Side-chain choices in a minibinder for the WDFY3 PH domain

The starting design is a 75-residue minibinder that lays a strand and a helix against the BEACH-type PH domain of mouse WD repeat and FYVE domain-containing protein 3 (WDFY3). Every structure here, and every gain, loss or tie, comes from computation rather than measurement.

Target sequence: EEGEKIQHMYRCARVQGLDTSEGLLLFGKEHFYVIDGFTMTATREIRDIETLPPNMHEPIIPRGARQGPSQLKRTCSIFAYEDIKEVHKRRYLLQPIAVEVFSGDGRNYLLAFQKGIRNKVYQRFL

Starting design: GLVYISMETELSPDGKEVSIIFTRYDEDEGEEKYTLKIPAEDYLALLPIIRIFAKFLLDLEDDEDPSEIKYRRLN

Predicted complex (target, then binder):
Amino acid sequence: EEGEKIQHMYRCARVQGLDTSEGLLLFGKEHFYVIDGFTMTATREIRDIETLPPNMHEPIIPRGARQGPSQLKRTCSIFAYEDIKEVHKRRYLLQPIAVEVFSGDGRNYLLAFQKGIRNKVYQRFL
Amino acid sequence: GLVYISMETELSPDGKEVSIIFTRYDEDEGEEKYTLKIPAEDYLALLPIIRIFAKFLLDLEDDEDPSEIKYRRLN
């Protein structure tokens, strides 16, 4: 269990129609959090994406799909695990990189991840 | 083992950026450090988010204040 806290935070992209918003997914004890507008570098720096030099940030969703950053509000969305009805593995842009989360209030959220990460994230929801 | 945690705030030389350094030192496992960098003008508006990062990165209980905690024992 030591060190698992580090593995409980993932870079993600929230997908809403054609827009994407990069952020961080944090798995807490009773809630998970999506904090928009921040990313994490390989050196454990959490940075505001708008102030990060472009050469230091490799987007999760390549080119052209990053319309969301201009609409990011640096907000945190908080979700109780008990409100989640379904979690499904999804393809996004034909890649097996996404998870779709359905809450009890009828809302759904599509989250995309770096290549090779999605299955680990899916297991954390279970 | 004894665990040291801290949250330190530094202002950049040009005064435009705040670095918040989260440190967790475990006597047995060593040091883990994360740095949150934000525009200085946004610091107060981002305090709720800063507190969420602090809680998560320092493994705090809901009512703990990182500025007041220097040492604790993990079980």

The binder's third strand pairs with a target strand, its T35 and K37 making backbone hydrogen bonds to target R44 and I46. Alongside it, the binder's helix presents L46, I49, I52, F53 and F56 to a largely hydrophobic surface that includes target L24, L26, I35 and F38. Salt bridges ring this core, linking binder E17, K37, D42 and D59 to target R47, E45, R74 and K5, respectively.

The first design changes K to Q at position 33, a third-strand residue that only grazes target R44. Predicted binding is about the same. Glutamine grazes R44 too, and new salt bridges from binder D26 and E29 to target K5 bring no clear benefit. The start remains the running best.

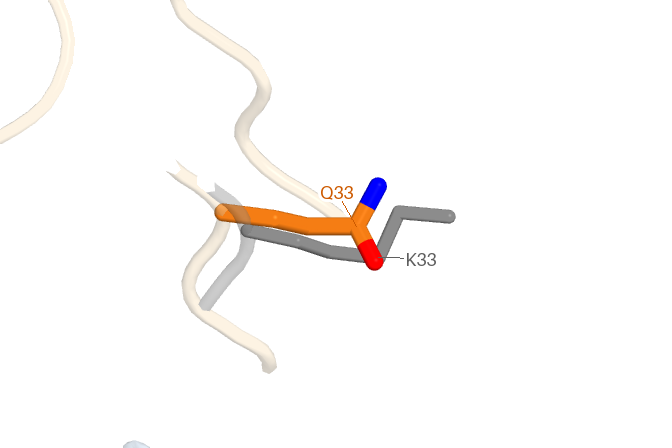
K to Q at position 33, with no target residue near enough to draw; close-ups show the old side chain in gray, the new in orange and target residues in blue. Only one of the repeated predictions is pictured each time, with dashes for its possible hydrogen bonds; the description keeps to bonds found in a majority of the models.

The next design combines T to H at position 35 with D to Y at position 59. T35 pairs with the target's backbone, while D59, in a loop, forms the salt bridge to target K5. Predicted affinity decreases sharply, and the binder cannot be placed reliably. Losing a strand-favoring threonine or a charge pair could each be responsible.

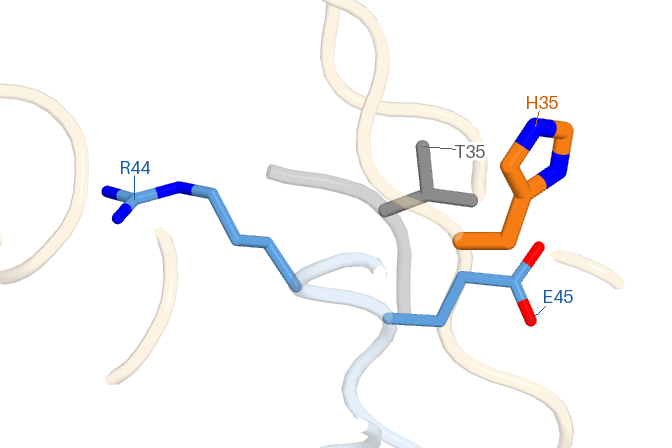
T to H at position 35, with target R44 and E45.

Another pair is Y to Q at position 34 and P to S at position 39, both on the third strand. Y34 lies against target M40 and R44, and P39 against target T51. This design is predicted to bind far worse, with no dependable docking position. The loss of tyrosine's broad ring is a plausible cause, though the two mutations cannot be separated.

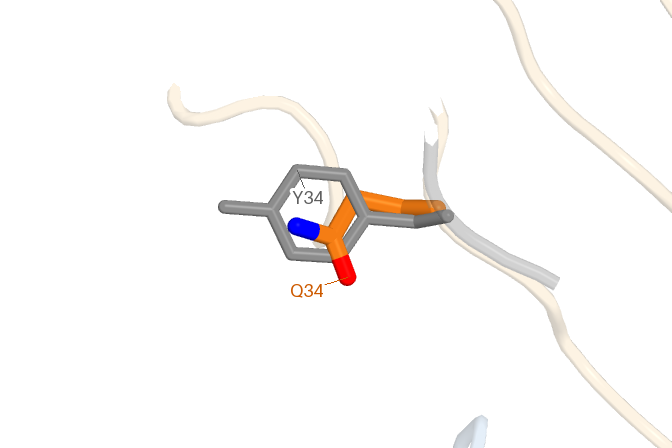
Y to Q at position 34, with the old binder overlaid on the new pose and no target residue in drawing range.

Y to E at position 4 alters a first-strand residue with no lasting target contact. The predicted effect is neutral. A few contacts shift along the third strand, but the glutamate also stays off the target, which probably explains the tolerance.

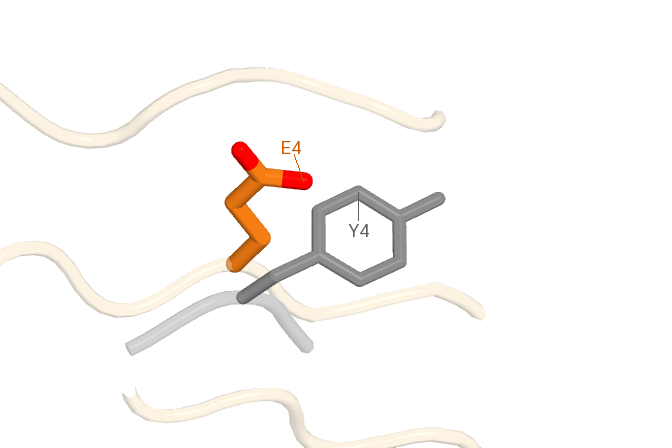
Y to E at position 4, with no target residue close enough to show.

Back on the third strand, E to D at position 32 comes with K to V at position 33. E32 rests against target I6, and K33 brushes target R44. Predicted affinity increases, and both mutations enter the running best. D32 now forms a salt bridge with target R44, while V33 still only brushes it. The shorter acid may meet the arginine better, and valine may steady the strand, but neither is tested alone.

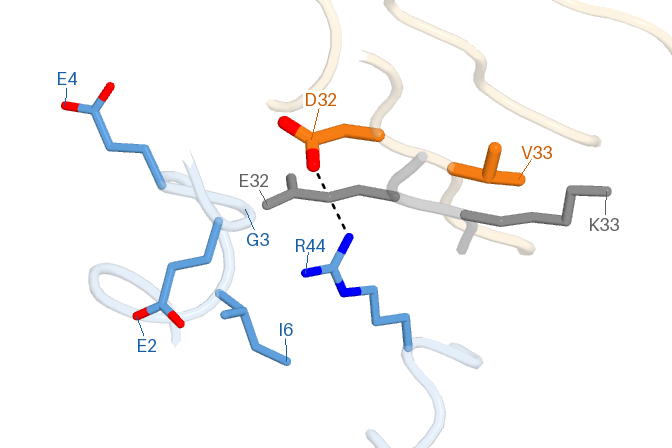
E to D at position 32 and K to V at position 33, with target E2, G3, E4, I6 and R44.

On that background, P to K at position 39 replaces the proline touching target T51. The design scores slightly above the running best and takes its place. Lysine touches the same threonine, so the contacts do not explain the small gain.

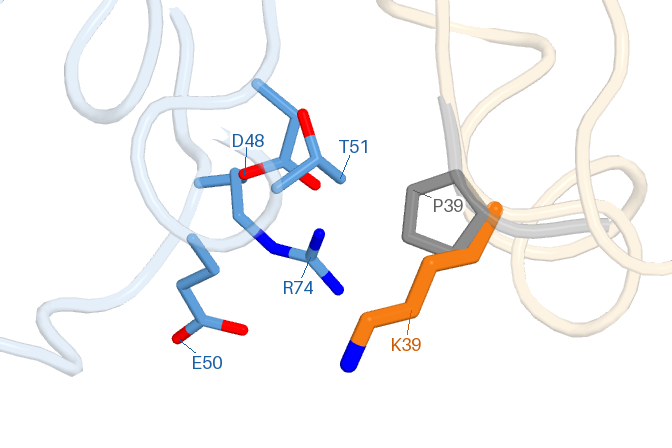
P to K at position 39, with target D48, E50, T51 and R74.

K to D at position 37 reverses a charge on the paired strand. The lysine forms a salt bridge with target E45, lies against the like-charged R47, and makes backbone hydrogen bonds to target I46 and D48. Predicted binding is much weaker, and no trustworthy pose emerges. Aspartate probably repels E45, and its low preference for strands may disturb the pairing.

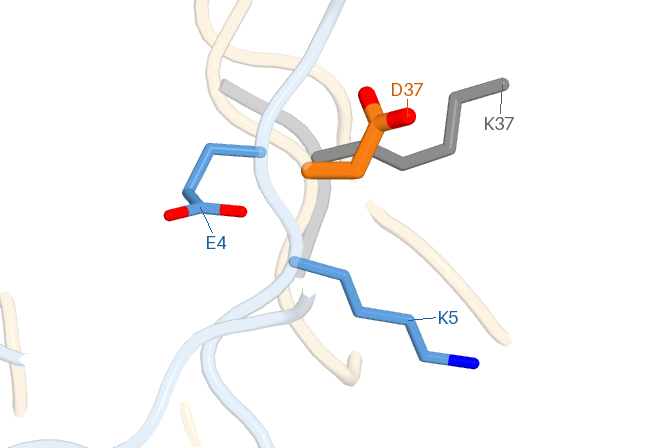
K to D at position 37, with the old binder overlaid on the new pose and target E4 and K5 shown.

Next come Y to D at position 34 and D to Q at position 59. In the running best, Y34 contacts target K5, I6 and R44 and hydrogen bonds to the K5 backbone, while D59 pairs with that lysine's charge. The design scores far below the running best, and its placement is uncertain. Removing the ring, the salt bridge or both may loosen this part of the interface.

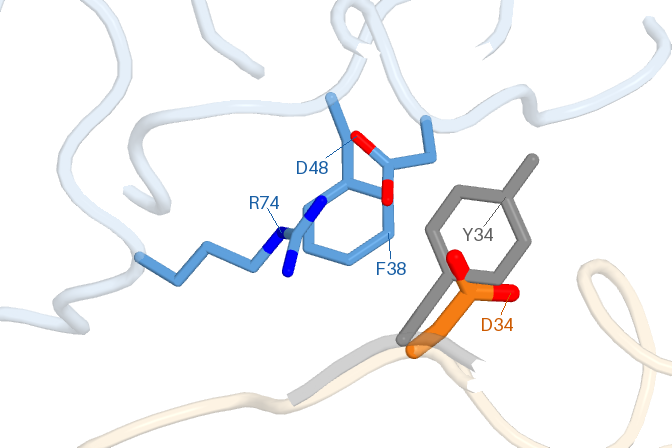
Y to D at position 34, with the old binder overlaid on the new pose and target F38, D48 and R74 shown.

D to Y at position 42 changes a helix residue that forms a salt bridge with target R74 but also sits near the acidic target D48. The predicted effect is strongly negative, leaving no reliable pose. The salt bridge seems to outweigh any repulsion, although tyrosine's bulk could also be the problem.

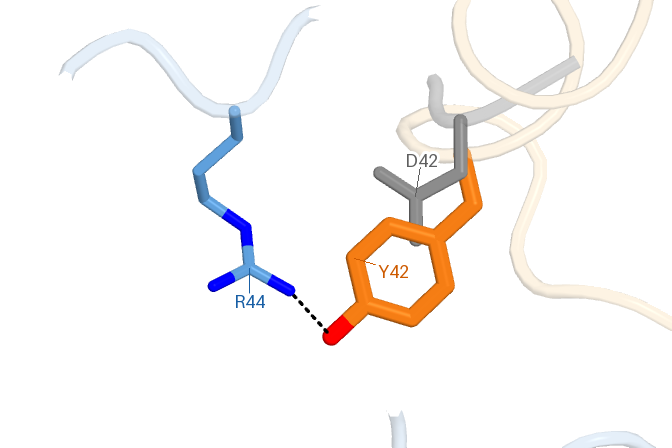
D to Y at position 42, with the old binder overlaid on the new pose and target R44 shown.

R to K at position 24 keeps the charge of a second-strand residue that has no consistent target contact. Predicted affinity decreases. The lysine just reaches target K5, while binder Y34 loses its contact with K5 and binder F53 with target L26. Other contacts form, so the cause is unclear and may be indirect.

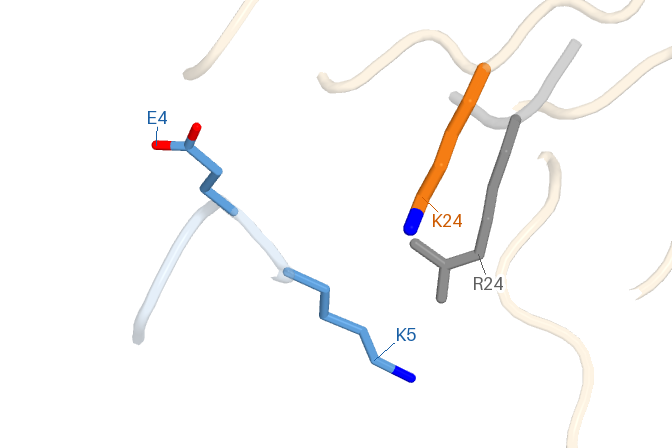
R to K at position 24, with target E4 and K5.

In the helix, I to L at position 52 reshapes a side chain nestled against target Y33 and C76. The design is predicted to bind worse. Leucine keeps target Y33 and reaches L26 and I35 but gives up C76, and binder L46 loses target R74. The different branching may change how the helix sits.

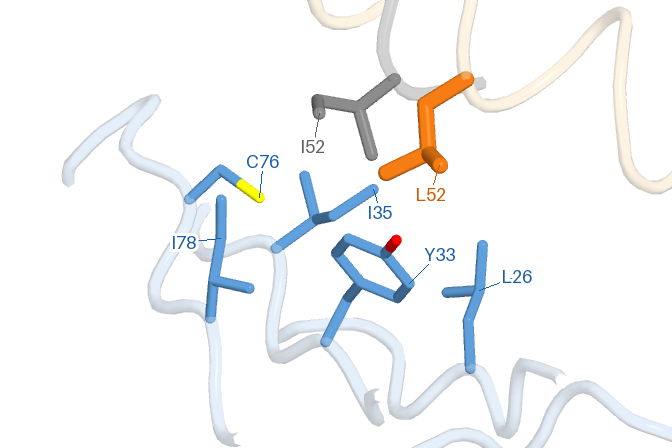
I to L at position 52, with target L26, Y33, I35, C76 and I78.

I to F at position 52 puts a ring in place of that same isoleucine beside target Y33 and C76. Predicted binding is far weaker. Phenylalanine touches both, along with target L26 and I35, but binder L46 loses target F38 and binder I49 loses target T75. Together with the leucine result, this suggests that shape matters more here than reaching extra neighbors.

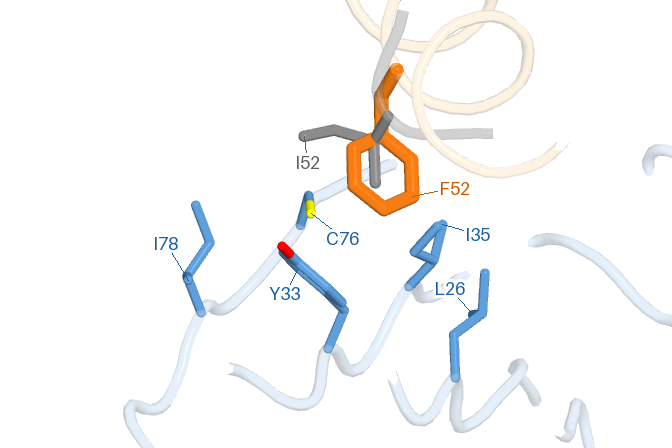
I to F at position 52, with target L26, Y33, I35, C76 and I78.

The next design joins L to K at position 36 with F to W at position 53. From strand and helix respectively, L36 and F53 both contact target F38 and I46, and F53 also meets target L24, L26 and I35. Predicted affinity decreases steeply, with no convincing bound arrangement. A buried charge or an oversized ring could each disrupt this hydrophobic core.

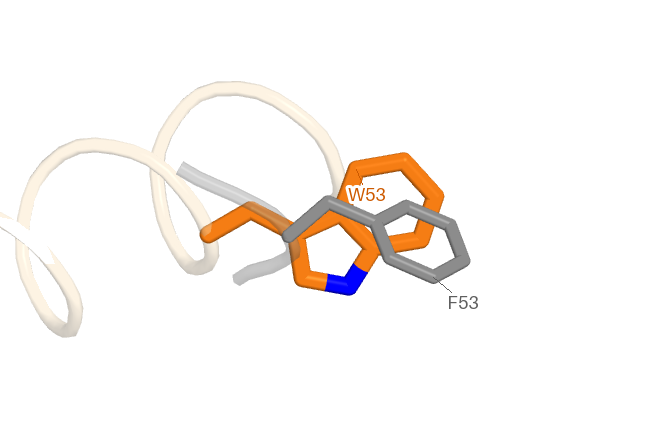
F to W at position 53, with the old binder overlaid on the new pose and no target residue near enough to draw.

R to N at position 24 removes the charge from the second-strand arginine, which has no steady partner on the target. The design scores about level with the running best and is not kept. Asparagine also stays clear of the target. Positive charge appears unnecessary here, and the drop with lysine remains unexplained.

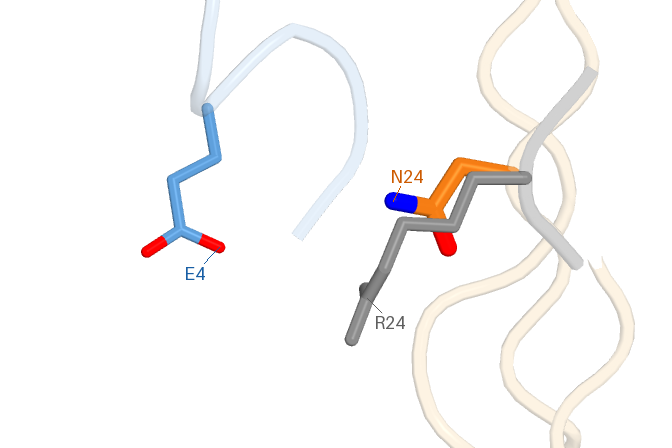
R to N at position 24, with target E4.

K to M at position 55 swaps a helix residue that skims target Y33. Predicted affinity is essentially unchanged, and the lysine stays. Methionine makes no lasting target contact, suggesting that this position contributes little to the interface.

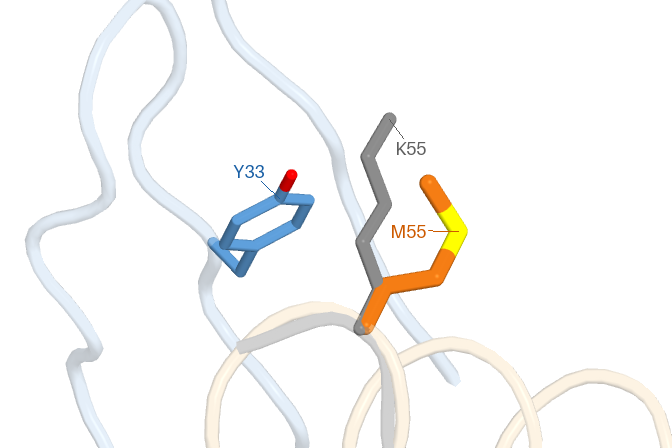
K to M at position 55, with target Y33.

L to I at position 46 changes the branching of a helix residue lying against target F38 and R74. The predicted effect is neutral, so the running best keeps leucine. Isoleucine holds both contacts, and this site apparently accepts either shape.

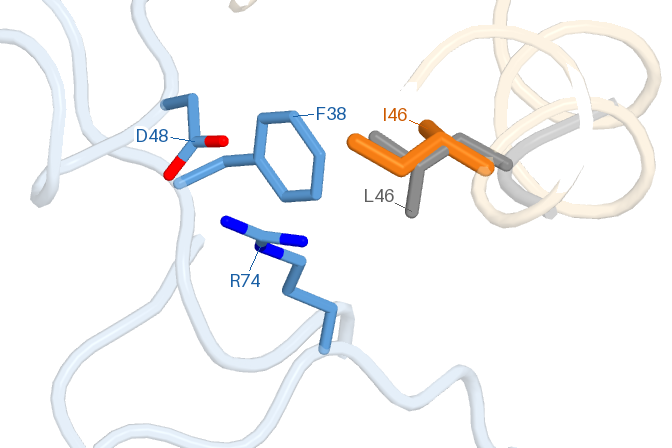
L to I at position 46, with target F38, D48 and R74.

F to V at position 56 shrinks a helix residue that touches target K5, H8, M9, L26, F27 and G28 and makes a backbone hydrogen bond to K5. Predicted binding is stronger, making this the running best. Valine keeps target H8, L26 and F27 and adds Y33. Meanwhile, binder Y34 trades target K5 for M9 and M40, and binder I49 gains target I35. Although some other contacts lapse, the smaller side chain may let strand and helix settle more comfortably.

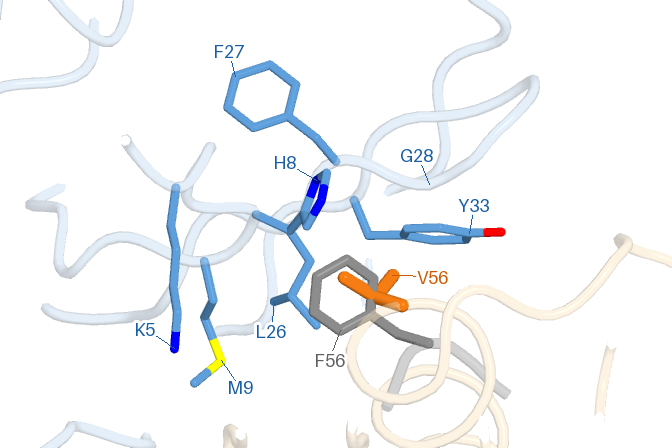
F to V at position 56, with target K5, H8, M9, L26, F27, G28 and Y33.

That design ranks best overall. It carries E to D at position 32, K to V at position 33, P to K at position 39 and F to V at position 56. It is predicted to bind far better than the start, with a confidently modelled interface.

Final design: GLVYISMETELSPDGKEVSIIFTRYDEDEGEDVYTLKIKAEDYLALLPIIRIFAKVLLDLEDDEDPSEIKYRRLN

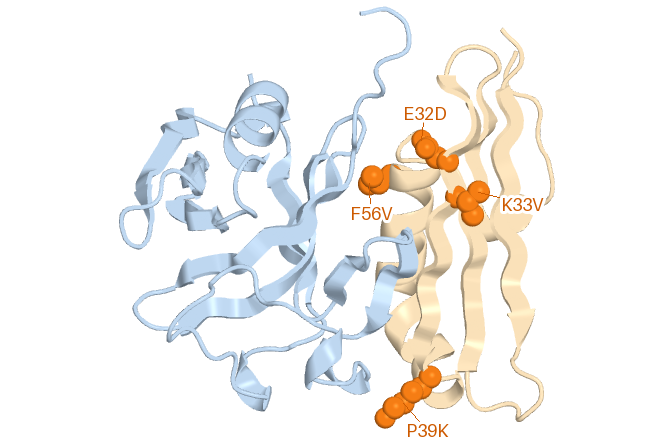
The whole final complex, with the target in pale blue, the binder in pale orange and side chains that differ from the start as orange spheres.

For this target, the predictions favor a binder strand that pairs with target R44 and I46 through positions 35 and 37, beside a hydrophobic face built from binder Y34, L36, L46, I49, I52, F53 and V56. Fit appears to count for more than bulk: position 52 prefers isoleucine to leucine or phenylalanine, position 56 prefers valine to phenylalanine, and position 46 takes leucine or isoleucine.

Around that face, they favor lysine at 37 for target E45 and aspartate at 42 for target R74. Aspartate at 32, reaching target K5 and R44, is favored together with valine at 33, and lysine at 39 adds a little. The clearest things to avoid are an acid at 37 and an aromatic ring at 42 or 52. Replacing binder Y34, T35 or D59, charging position 36 or enlarging position 53 also looks risky, though that evidence comes only from paired mutations.